# Shaping a nanobody against a Devosia DUF6894 protein

The target, a DUF6894 domain-containing protein from Devosia (possibly just one domain of it): MPTYYFNVRQVNGTTTNETYAAEFADDEAARQEAGVAIAEMGRDTASLVGAMEFEVVVTTMNGHEIARRWARFVADDYR

The starting binder, a 126-residue nanobody: QVQLQESGGGLVQAGGSLTLSCAVSGLTSDDYNIGWFRQAPGKEREFVAAIILSDDRTYYTDSVKGRFTISRDNAKNTVFLQMNSLKPEDTAVYYCAAPDLSDPYDDGNPEESMYWGQGTQVTVSS

Predicted complex (target, then binder):
């Protein structure tokens, strides 16, 4: 029911931010979604070479930060 | 004390556009997030859009993405909701809201820790 704000930051030479809002039953459900989101982003980079960093920050509708998840993915190809 | 007053509601044809305004007073810092919510008859109030006043980050519910835009003026006293491509399902009373930052956070009832405006009616006819 409560709304949570998600800020997704991606670093790949440059920094980008995307935002979305979603409803969850409580803070713990929103924290779990941040974990799912970071895992899905890692899966989406499986075919890429190089380094990528992702950060997901969850904020309540009252402005309180309740979760921060961070991940770094690195893929190197050798000749 | 934070006070919020909505304006700009009215009757509009489907496919039309409307801009809502929220006049905000009593803010003590730029840390406020200002949100728009709406309530259709017989339904619970739902989130529409929010803007973070410190850095202008914006958030939208899925049903309005690409159609609605939240913004504010440079004086930071007014928050706008530009509504384009309006549909009959957008018919509701629209409220702006801000959190009471002096109130301890309670994840059980976050809406009780917010200041609310009086609401402005938006009616979209087919």
């Amino acid at each position: 029911m409560p709304t949570y704000y998600f800020n997704v930051r991606q670093v790949n030479g440059t920094t980008t931010n995307e935002t979305y809002a979603a409803e969850f039953a409580d803070d713990e459900a929103a924290r779990q979604e941040a974990g799912v989101a970071i895992a899905e982003m890692g899966r989406d980079t499986a075919s890429l070479v190089g380094a990528m960093e992702f950060e997901v920050v969850v904020t309540t509708m009252n402005g309180h930060e309740i979760a921060r998840r961070w991940a770094r993915f690195v893929a190197d190809d050798y000749r | 004390q934070v006070q919020l007053q909505e304006s700009g509601g009215g009757l509009v044809q489907a496919g039309g556009s409307l801009t809502l305004s929220c006049a905000v007073s009593g803010l003590t810092s730029d840390d406020y997030n200002i949100g728009w919510f709406r309530q259709a008859p017989g339904k619970e109030r739902e989130f529409v859009a929010a803007i973070i006043l410190s850095d202008d980050r914006t958030y939208y519910t899925d049903s309005v993405k690409g159609r609605f835009t939240i913004s504010r003026d440079n004086a930071k006293n007014t928050v706008f909701l530009q509504m384009n491509s309006l549909k009959p399902e957008d018919t509701a009373v629209y409220y702006c809201a801000a959190p009471d930052l002096s109130d301890p956070y309670d994840d059980g009832n976050p809406e009780e820790s917010m200041y609310w405006g009086q609401g402005t009616q938006v009616t979209v006819s087919s």

The site on the target combines a strand surface, including Thr3, Tyr5, Asn7, Thr19 to Ala21 and Glu23, with a loop stretch from Met61 to His64. The binder's CDR2 lies against the strands, and its CDR3 meets the loop. Numbering is sequential along each chain and follows no antibody scheme.

Nothing here is measured: structures and outcomes alike are computed. Each step makes one or more swaps in the binder, starting from the best design so far, called the reference.

## 1. Arg57→Thr

Is Arg57→Thr likely to reinforce the interaction with the target?

Yes, it is predicted to. In CDR2, Arg57 only grazes target Asn7, while threonine grazes both Asn7 and Thr19. A short, uncharged side chain may sit more easily against these polar strand residues, though such light contacts explain little. This variant becomes the reference.

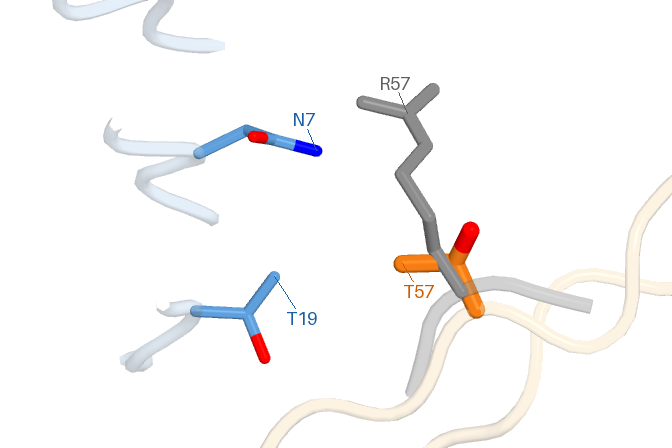
Arg57→Thr, with the old side chain in gray, the new one in orange and target Asn7 and Thr19 in blue. Dashes in these pictures mark polar contacts in a single prediction; the text goes by what most predictions agree on, which may be fewer bonds.

## 2. Tyr32→Leu, Thr58→Leu, Tyr59→Asn

What happens to binding with Tyr32→Leu, Thr58→Leu and Tyr59→Asn?

Predicted binding drops sharply. In the reference, CDR1 Tyr32 rests on target Tyr5 and Met61 to Gly63 and hydrogen-bonds to target Thr59. In CDR2, Thr58 makes a backbone hydrogen bond with target Thr19, and Tyr59 covers target Tyr5, Thr19 and Tyr20. The variant cannot be placed reliably, plausibly because both aromatic rings are gone. The reference stands.

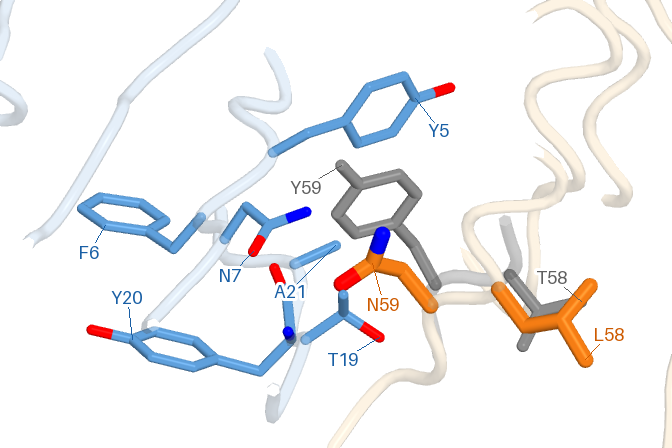
Tyr59→Asn and Thr58→Leu beside target Tyr5, Thr19 and Tyr20.

## 3. Leu101→Glu, Tyr105→Leu, Glu112→Val

Do Leu101→Glu, Tyr105→Leu and Glu112→Val bring about stronger binding?

No, modelled binding weakens greatly, and these CDR3 swaps are dropped. Beforehand, Leu101 lies against target Asn62, Tyr105 hydrogen-bonds to target Asp27, and Glu112 bonds to target Thr60 and the backbone of Met61 and Asn62. No dependable pose emerges afterward. Leucine and valine cannot form side-chain hydrogen bonds, which may account for part of the loss.

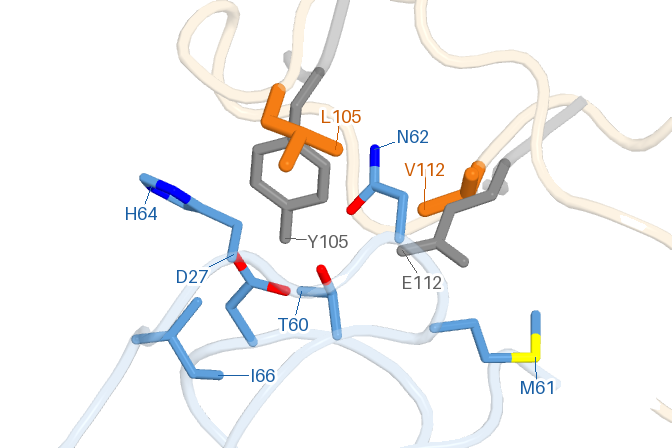
Tyr105→Leu and Glu112→Val near target Asp27, Thr60, Met61, Asn62 and His64.

## 4. Leu101→Met, Asp106→Ala, Gly108→Pro

Could Leu101→Met, Asp106→Ala and Gly108→Pro weaken the interaction?

Unlikely; they are expected to strengthen it. In CDR3, Met101 keeps leucine's contact with target Asn62. Positions 106 and 108, previously without steady partners, now brush target Asn62 and Met61, respectively. Meanwhile, binder Tyr105 loses its hydrogen bond to target Asp27, and binder Pro110 leaves target Pro2.

Flexible methionine may fit better, or proline may stiffen the loop, but this step cannot separate them. All three swaps carry forward.

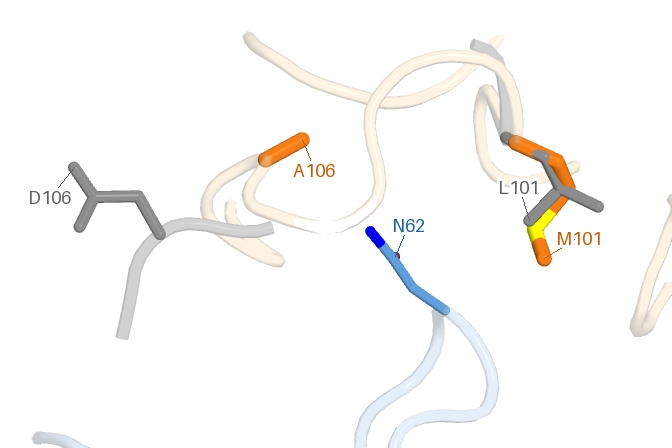
Leu101→Met and Asp106→Ala with target Asn62.

## 5. Asn33→Ser, Ile52→Val, Pro99→Ala

Can you work out whether Asn33→Ser, Ile52→Val and Pro99→Ala give the target a stronger partner?

Yes, the prediction is a stronger partner. Like asparagine, CDR1 Ser33 sits against target Tyr5 and hydrogen-bonds to it and to the Met61 backbone. Val52 in CDR2 gives up isoleucine's contact with Tyr5, and CDR3 position 99 moves from target Asn62 to Met61.

Framework Phe47 gains contact with target Glu23 and Met61, although binder Tyr32 loses much of its packing and binder Glu46 approaches the similarly charged Glu23. Smaller side chains may let the binder settle differently. This is the new reference.

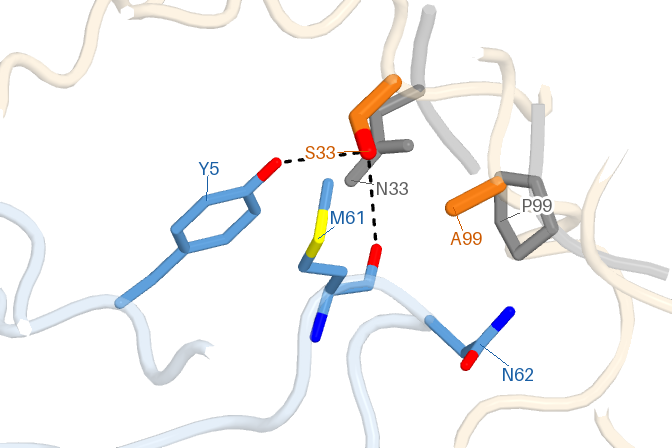
Asn33→Ser and Pro99→Ala next to target Tyr5, Met61 and Asn62.

## 6. Ser33→Thr, Asp100→Ile, Pro104→Phe

Do Ser33→Thr, Asp100→Ile and Pro104→Phe affect how the nanobody binds?

They seem to: computed binding is far weaker, so the reference is kept. There, Ser33 bridges target Tyr5 and Met61. In CDR3, Asp100 and Pro104 make backbone hydrogen bonds with target Asn62 and His64, respectively. The variant has no trustworthy pose, so crowding by the bulkier side chains is only an inference.

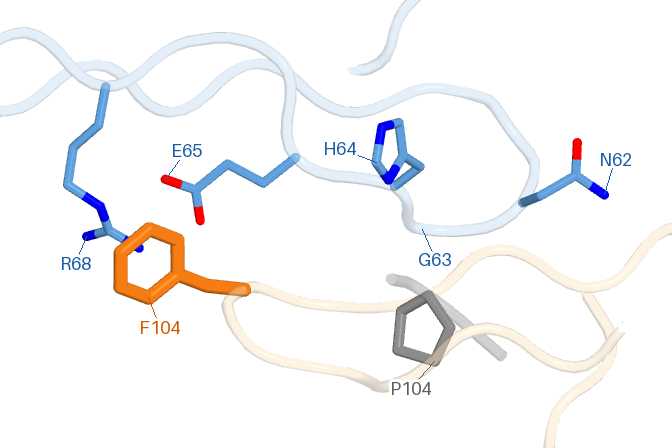
Pro104→Phe alongside target Asn62, Gly63 and His64.

## 7. Thr58→Leu, Tyr59→Pro, Pro108→Asn

Is the interaction likely to be reinforced by Thr58→Leu, Tyr59→Pro and Pro108→Asn?

No, it is predicted to be badly undermined. Binder Pro108 has no steady partner in the reference, but Thr58 and Tyr59 hold the target strand around Thr19. Proline at 59 removes both an aromatic ring and a backbone NH, which could explain why no convincing complex forms. None of the swaps is kept.

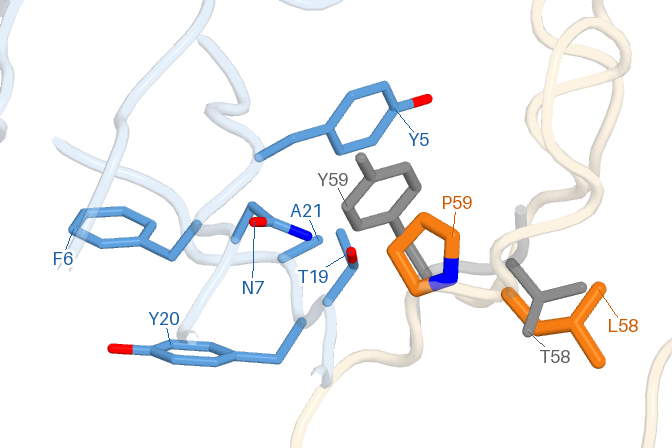
Tyr59→Pro and Thr58→Leu facing target Tyr5 and Thr19 to Ala21.

## 8. Ser33→Asn

What happens to binding in the Ser33→Asn variant?

It is expected to fall steeply. Serine's hydrogen bonds to target Tyr5 and Met61 give way to a bond with target Thr3. The binder shifts, and its Ala50 leaves Tyr5. Asparagine makes the same contacts as serine before step 5, so its extra bulk seems to be a problem alongside Val52 and Ala99 in particular. Ser33 stays.

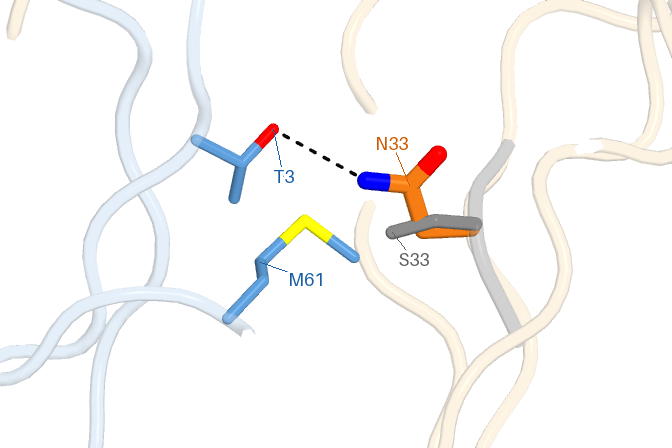
Ser33→Asn with target Thr3 and Met61.

## 9. Ala106→Leu

Does Ala106→Leu bring about stronger binding than the reference has?

No, predicted binding weakens greatly. In CDR3, alanine lightly touches target His64, whereas leucine finds no lasting partner. Binder Ser33 also loses its packing against target Tyr5, as does binder Phe47 against target Glu23. The larger side chain may disturb the loop indirectly. Ala106 is retained.

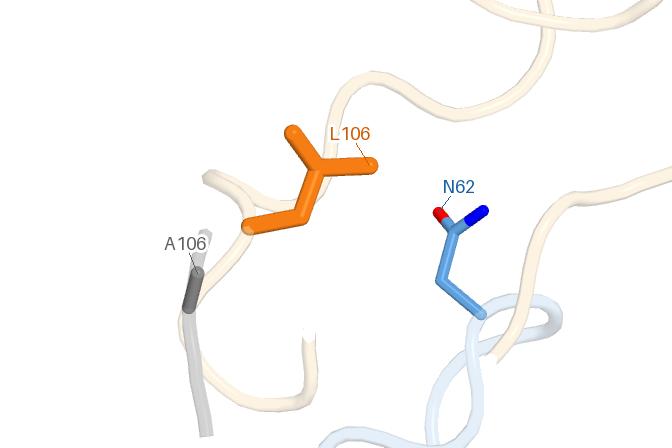
Ala106→Leu with target Asn62.

## 10. Tyr59→Gly, Tyr105→Asn, Pro108→Ser

Could Tyr59→Gly, Tyr105→Asn and Pro108→Ser weaken the interaction?

Yes, the modelled interaction weakens severely, and the reference holds. Its Tyr105 only skims target His64 and its Pro108 has no regular contact, while Tyr59 lies across target Tyr5, Thr19 and Tyr20. Stripping that ring away is the likeliest cause, but the swaps come together and leave no reliable pose to inspect.

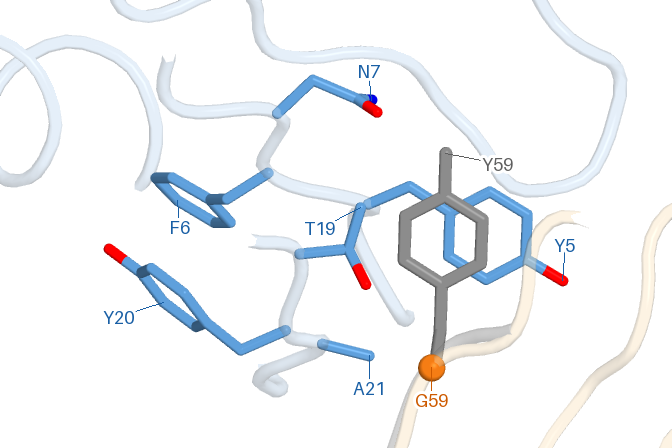
Tyr59→Gly opposite target Tyr5, Thr19 and Tyr20.

## 11. Met101→Asn

Would Met101→Asn give the target a stronger partner than the reference?

No, a much weaker one is predicted. Both side chains rest on target Asn62, and elsewhere only the like-charge approach of binder Glu46 to target Glu23 disappears. The contacts do not explain the drop, though a longer, nonpolar side chain may suit this CDR3 position better. Met101 remains.

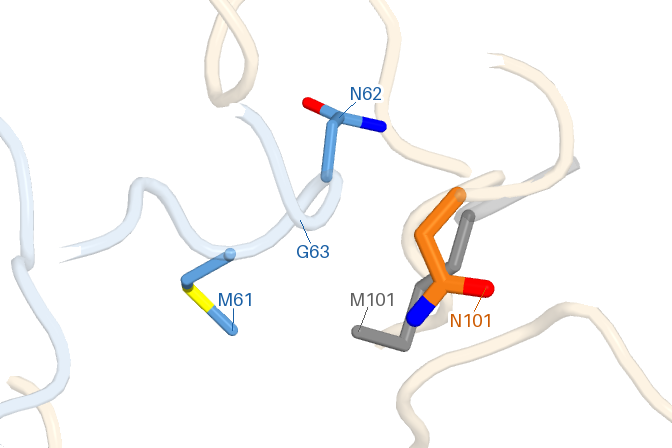
Met101→Asn beside target Met61, Asn62 and Gly63.

## 12. Ala99→Pro, Met101→Leu, Ala106→Asp

Is binding affected by Ala99→Pro, Met101→Leu and Ala106→Asp?

It seems so: computed binding is much poorer. In the reference, these CDR3 positions meet target Met61, Asn62 and, faintly, His64. The variant has no clear placement. Each swap restores a starting residue that allows a bound pose in earlier designs, which suggests that their fit depends on the rest of the binder. The reference is unchanged.

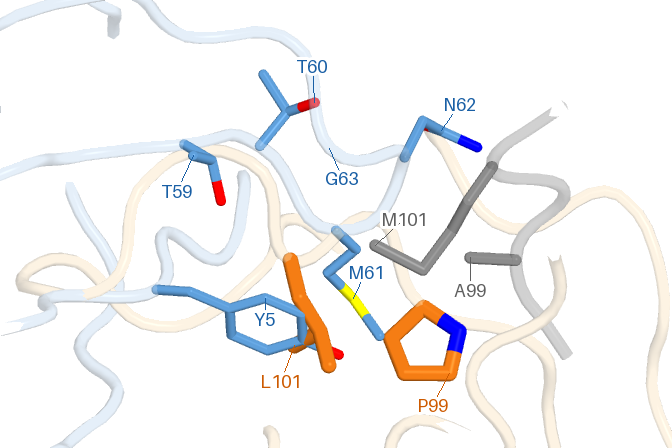
Met101→Leu and Ala99→Pro near target Tyr5, Met61 and Asn62.

## 13. Ala99→Val, Met101→Leu, Ala106→Gln

Are Ala99→Val, Met101→Leu and Ala106→Gln likely to reinforce the interaction?

No, they are expected to undermine it heavily, and they are discarded. The same contacts with target Met61, Asn62 and His64 are at stake, and again the pose is uncertain. Enlarging both alanines may crowd CDR3 against the target loop, although Leu101, shared with step 12, could also contribute.

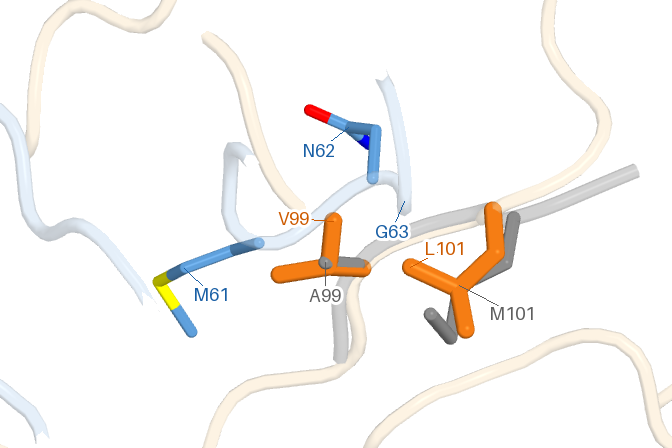
Met101→Leu and Ala99→Val with target Met61 to Gly63.

## 14. Ser33→Arg, Tyr59→Ala, Asp100→Asn

What becomes of binding after Ser33→Arg, Tyr59→Ala and Asp100→Asn?

It is predicted to go far down, so the reference stays. Arginine is probably too long for serine's place by target Tyr5 and Met61, and alanine cannot cover the target strands as tyrosine does. Without a credible pose, the fate of the backbone bond between position 100 and target Asn62 is unknown.

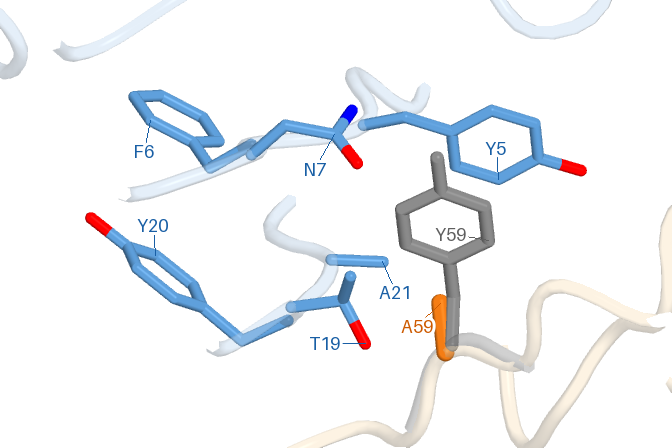
Tyr59→Ala next to target Tyr5, Thr19 and Tyr20.

## 15. Asp107→Tyr

Does stronger binding result from Asp107→Tyr?

No, modelled binding is far weaker. Neither residue at this CDR3 position touches the target steadily, yet the binder moves, and its Ser33 loses both packing and hydrogen bonding with target Tyr5. Replacing a small acid with a large ring may reshape the loop. Asp107 is kept.

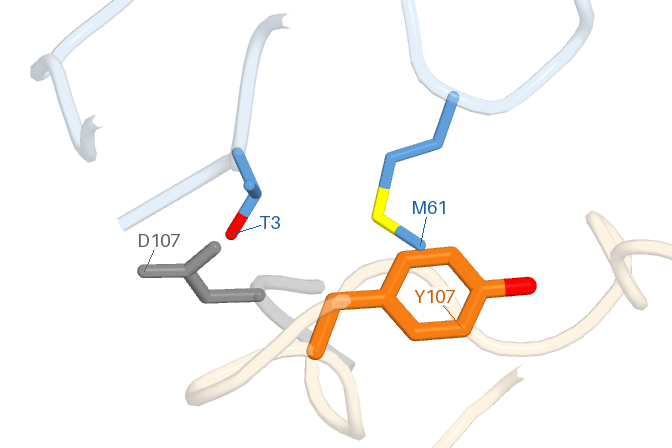
Asp107→Tyr with target Thr3 and Met61.

## 16. Pro104→Gln

Could Pro104→Gln weaken the interaction with the target?

Yes, a large loss is predicted. Binder Pro104 nestles against target Gly63 and makes a backbone hydrogen bond with His64, while the glutamine variant cannot be placed with confidence. Proline's compact ring probably fits against glycine and holds CDR3 in shape, a reading consistent with step 6. The reference keeps it.

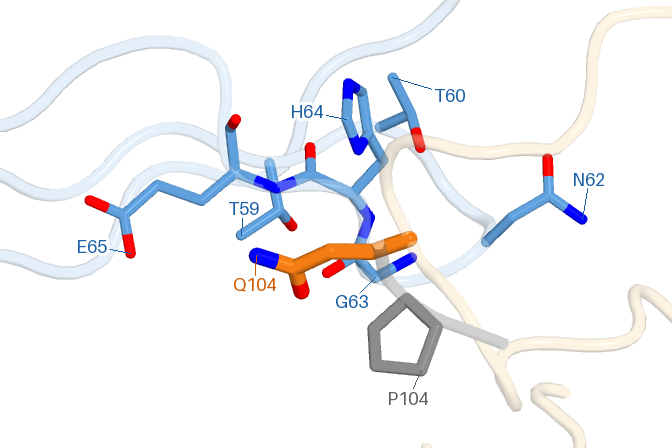
Pro104→Gln alongside target Asn62 to Glu65.

## 17. Thr57→Leu, Tyr59→Phe, Asp100→Asn

Can you tell whether Thr57→Leu, Tyr59→Phe and Asp100→Asn make a stronger partner?

They are predicted to make a far weaker one and are not carried forward. Position 57 trades a light touch on target Thr19 for one on Asn7. Phe59 keeps tyrosine's packing partners, and Asn100 keeps the backbone bond to target Asn62. These contacts leave the loss unexplained; the missing hydroxyl, the lost charge or the greasier Leu57 could each matter.

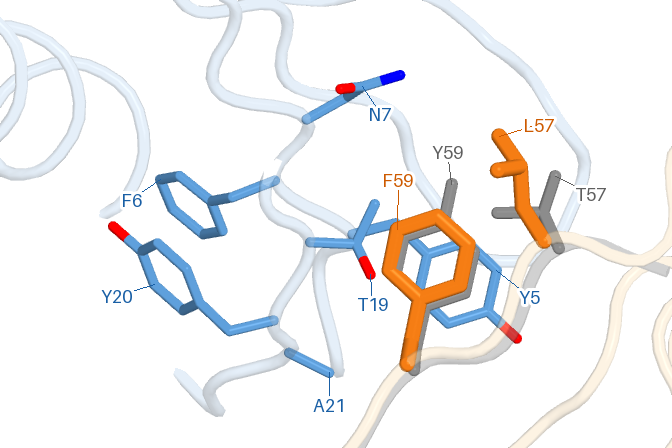
Tyr59→Phe and Thr57→Leu facing target Tyr5, Asn7, Thr19 and Tyr20.

## What this target wants

The best design is the one from step 5, which is predicted to bind far better than the start. It carries Asn33→Ser, Ile52→Val, Arg57→Thr, Pro99→Ala, Leu101→Met, Asp106→Ala and Gly108→Pro, and its interface is modelled with moderate confidence.

Its sequence: QVQLQESGGGLVQAGGSLTLSCAVSGLTSDDYSIGWFRQAPGKEREFVAAIVLSDDTTYYTDSVKGRFTISRDNAKNTVFLQMNSLKPEDTAVYYCAAADMSDPYADPNPEESMYWGQGTQVTVSS

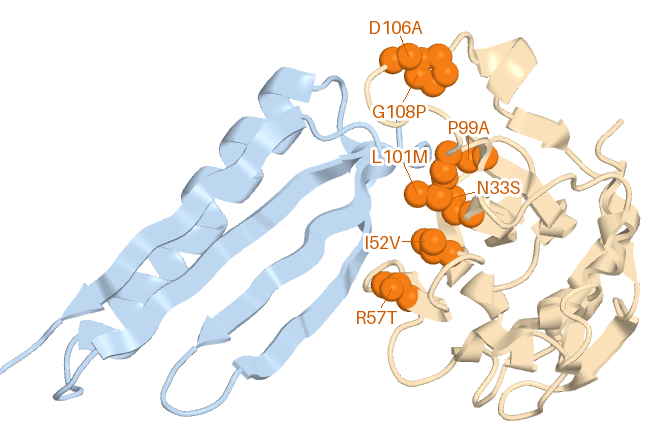
The whole complex, with the target in pale blue, the binder in pale orange and side chains that differ from the start as orange spheres.

On the target's strands, the predictions favor aromatic cover and backbone hydrogen bonds. Binder Tyr59 lies over Tyr5, Thr19 and Tyr20, and framework Phe47 spans Thr3, Tyr5, Ala21 and Glu23. Binder Thr58, Tyr60 and Lys65 hydrogen-bond along the target's Thr19 to Ala21 stretch, and threonine is preferred to arginine at binder position 57.

At the target's loop, they favor a small polar Ser33 linking Tyr5 to the Met61 backbone, with binder Ala99, Phe37 and Phe47 against Met61. Binder Asp100 and the long, nonpolar Met101 engage Asn62, while the rigid Pro104 meets Gly63 and His64.

In this design, the predictions argue against enlarging Ser33 or Ala106, putting asparagine at 101 or tyrosine at 107, and replacing Pro104. Every variant lacking Tyr59 also fares badly, although that position is never changed alone. Even CDR3 residues with little or no target contact deserve care, since swapping them can disturb modelled contacts elsewhere.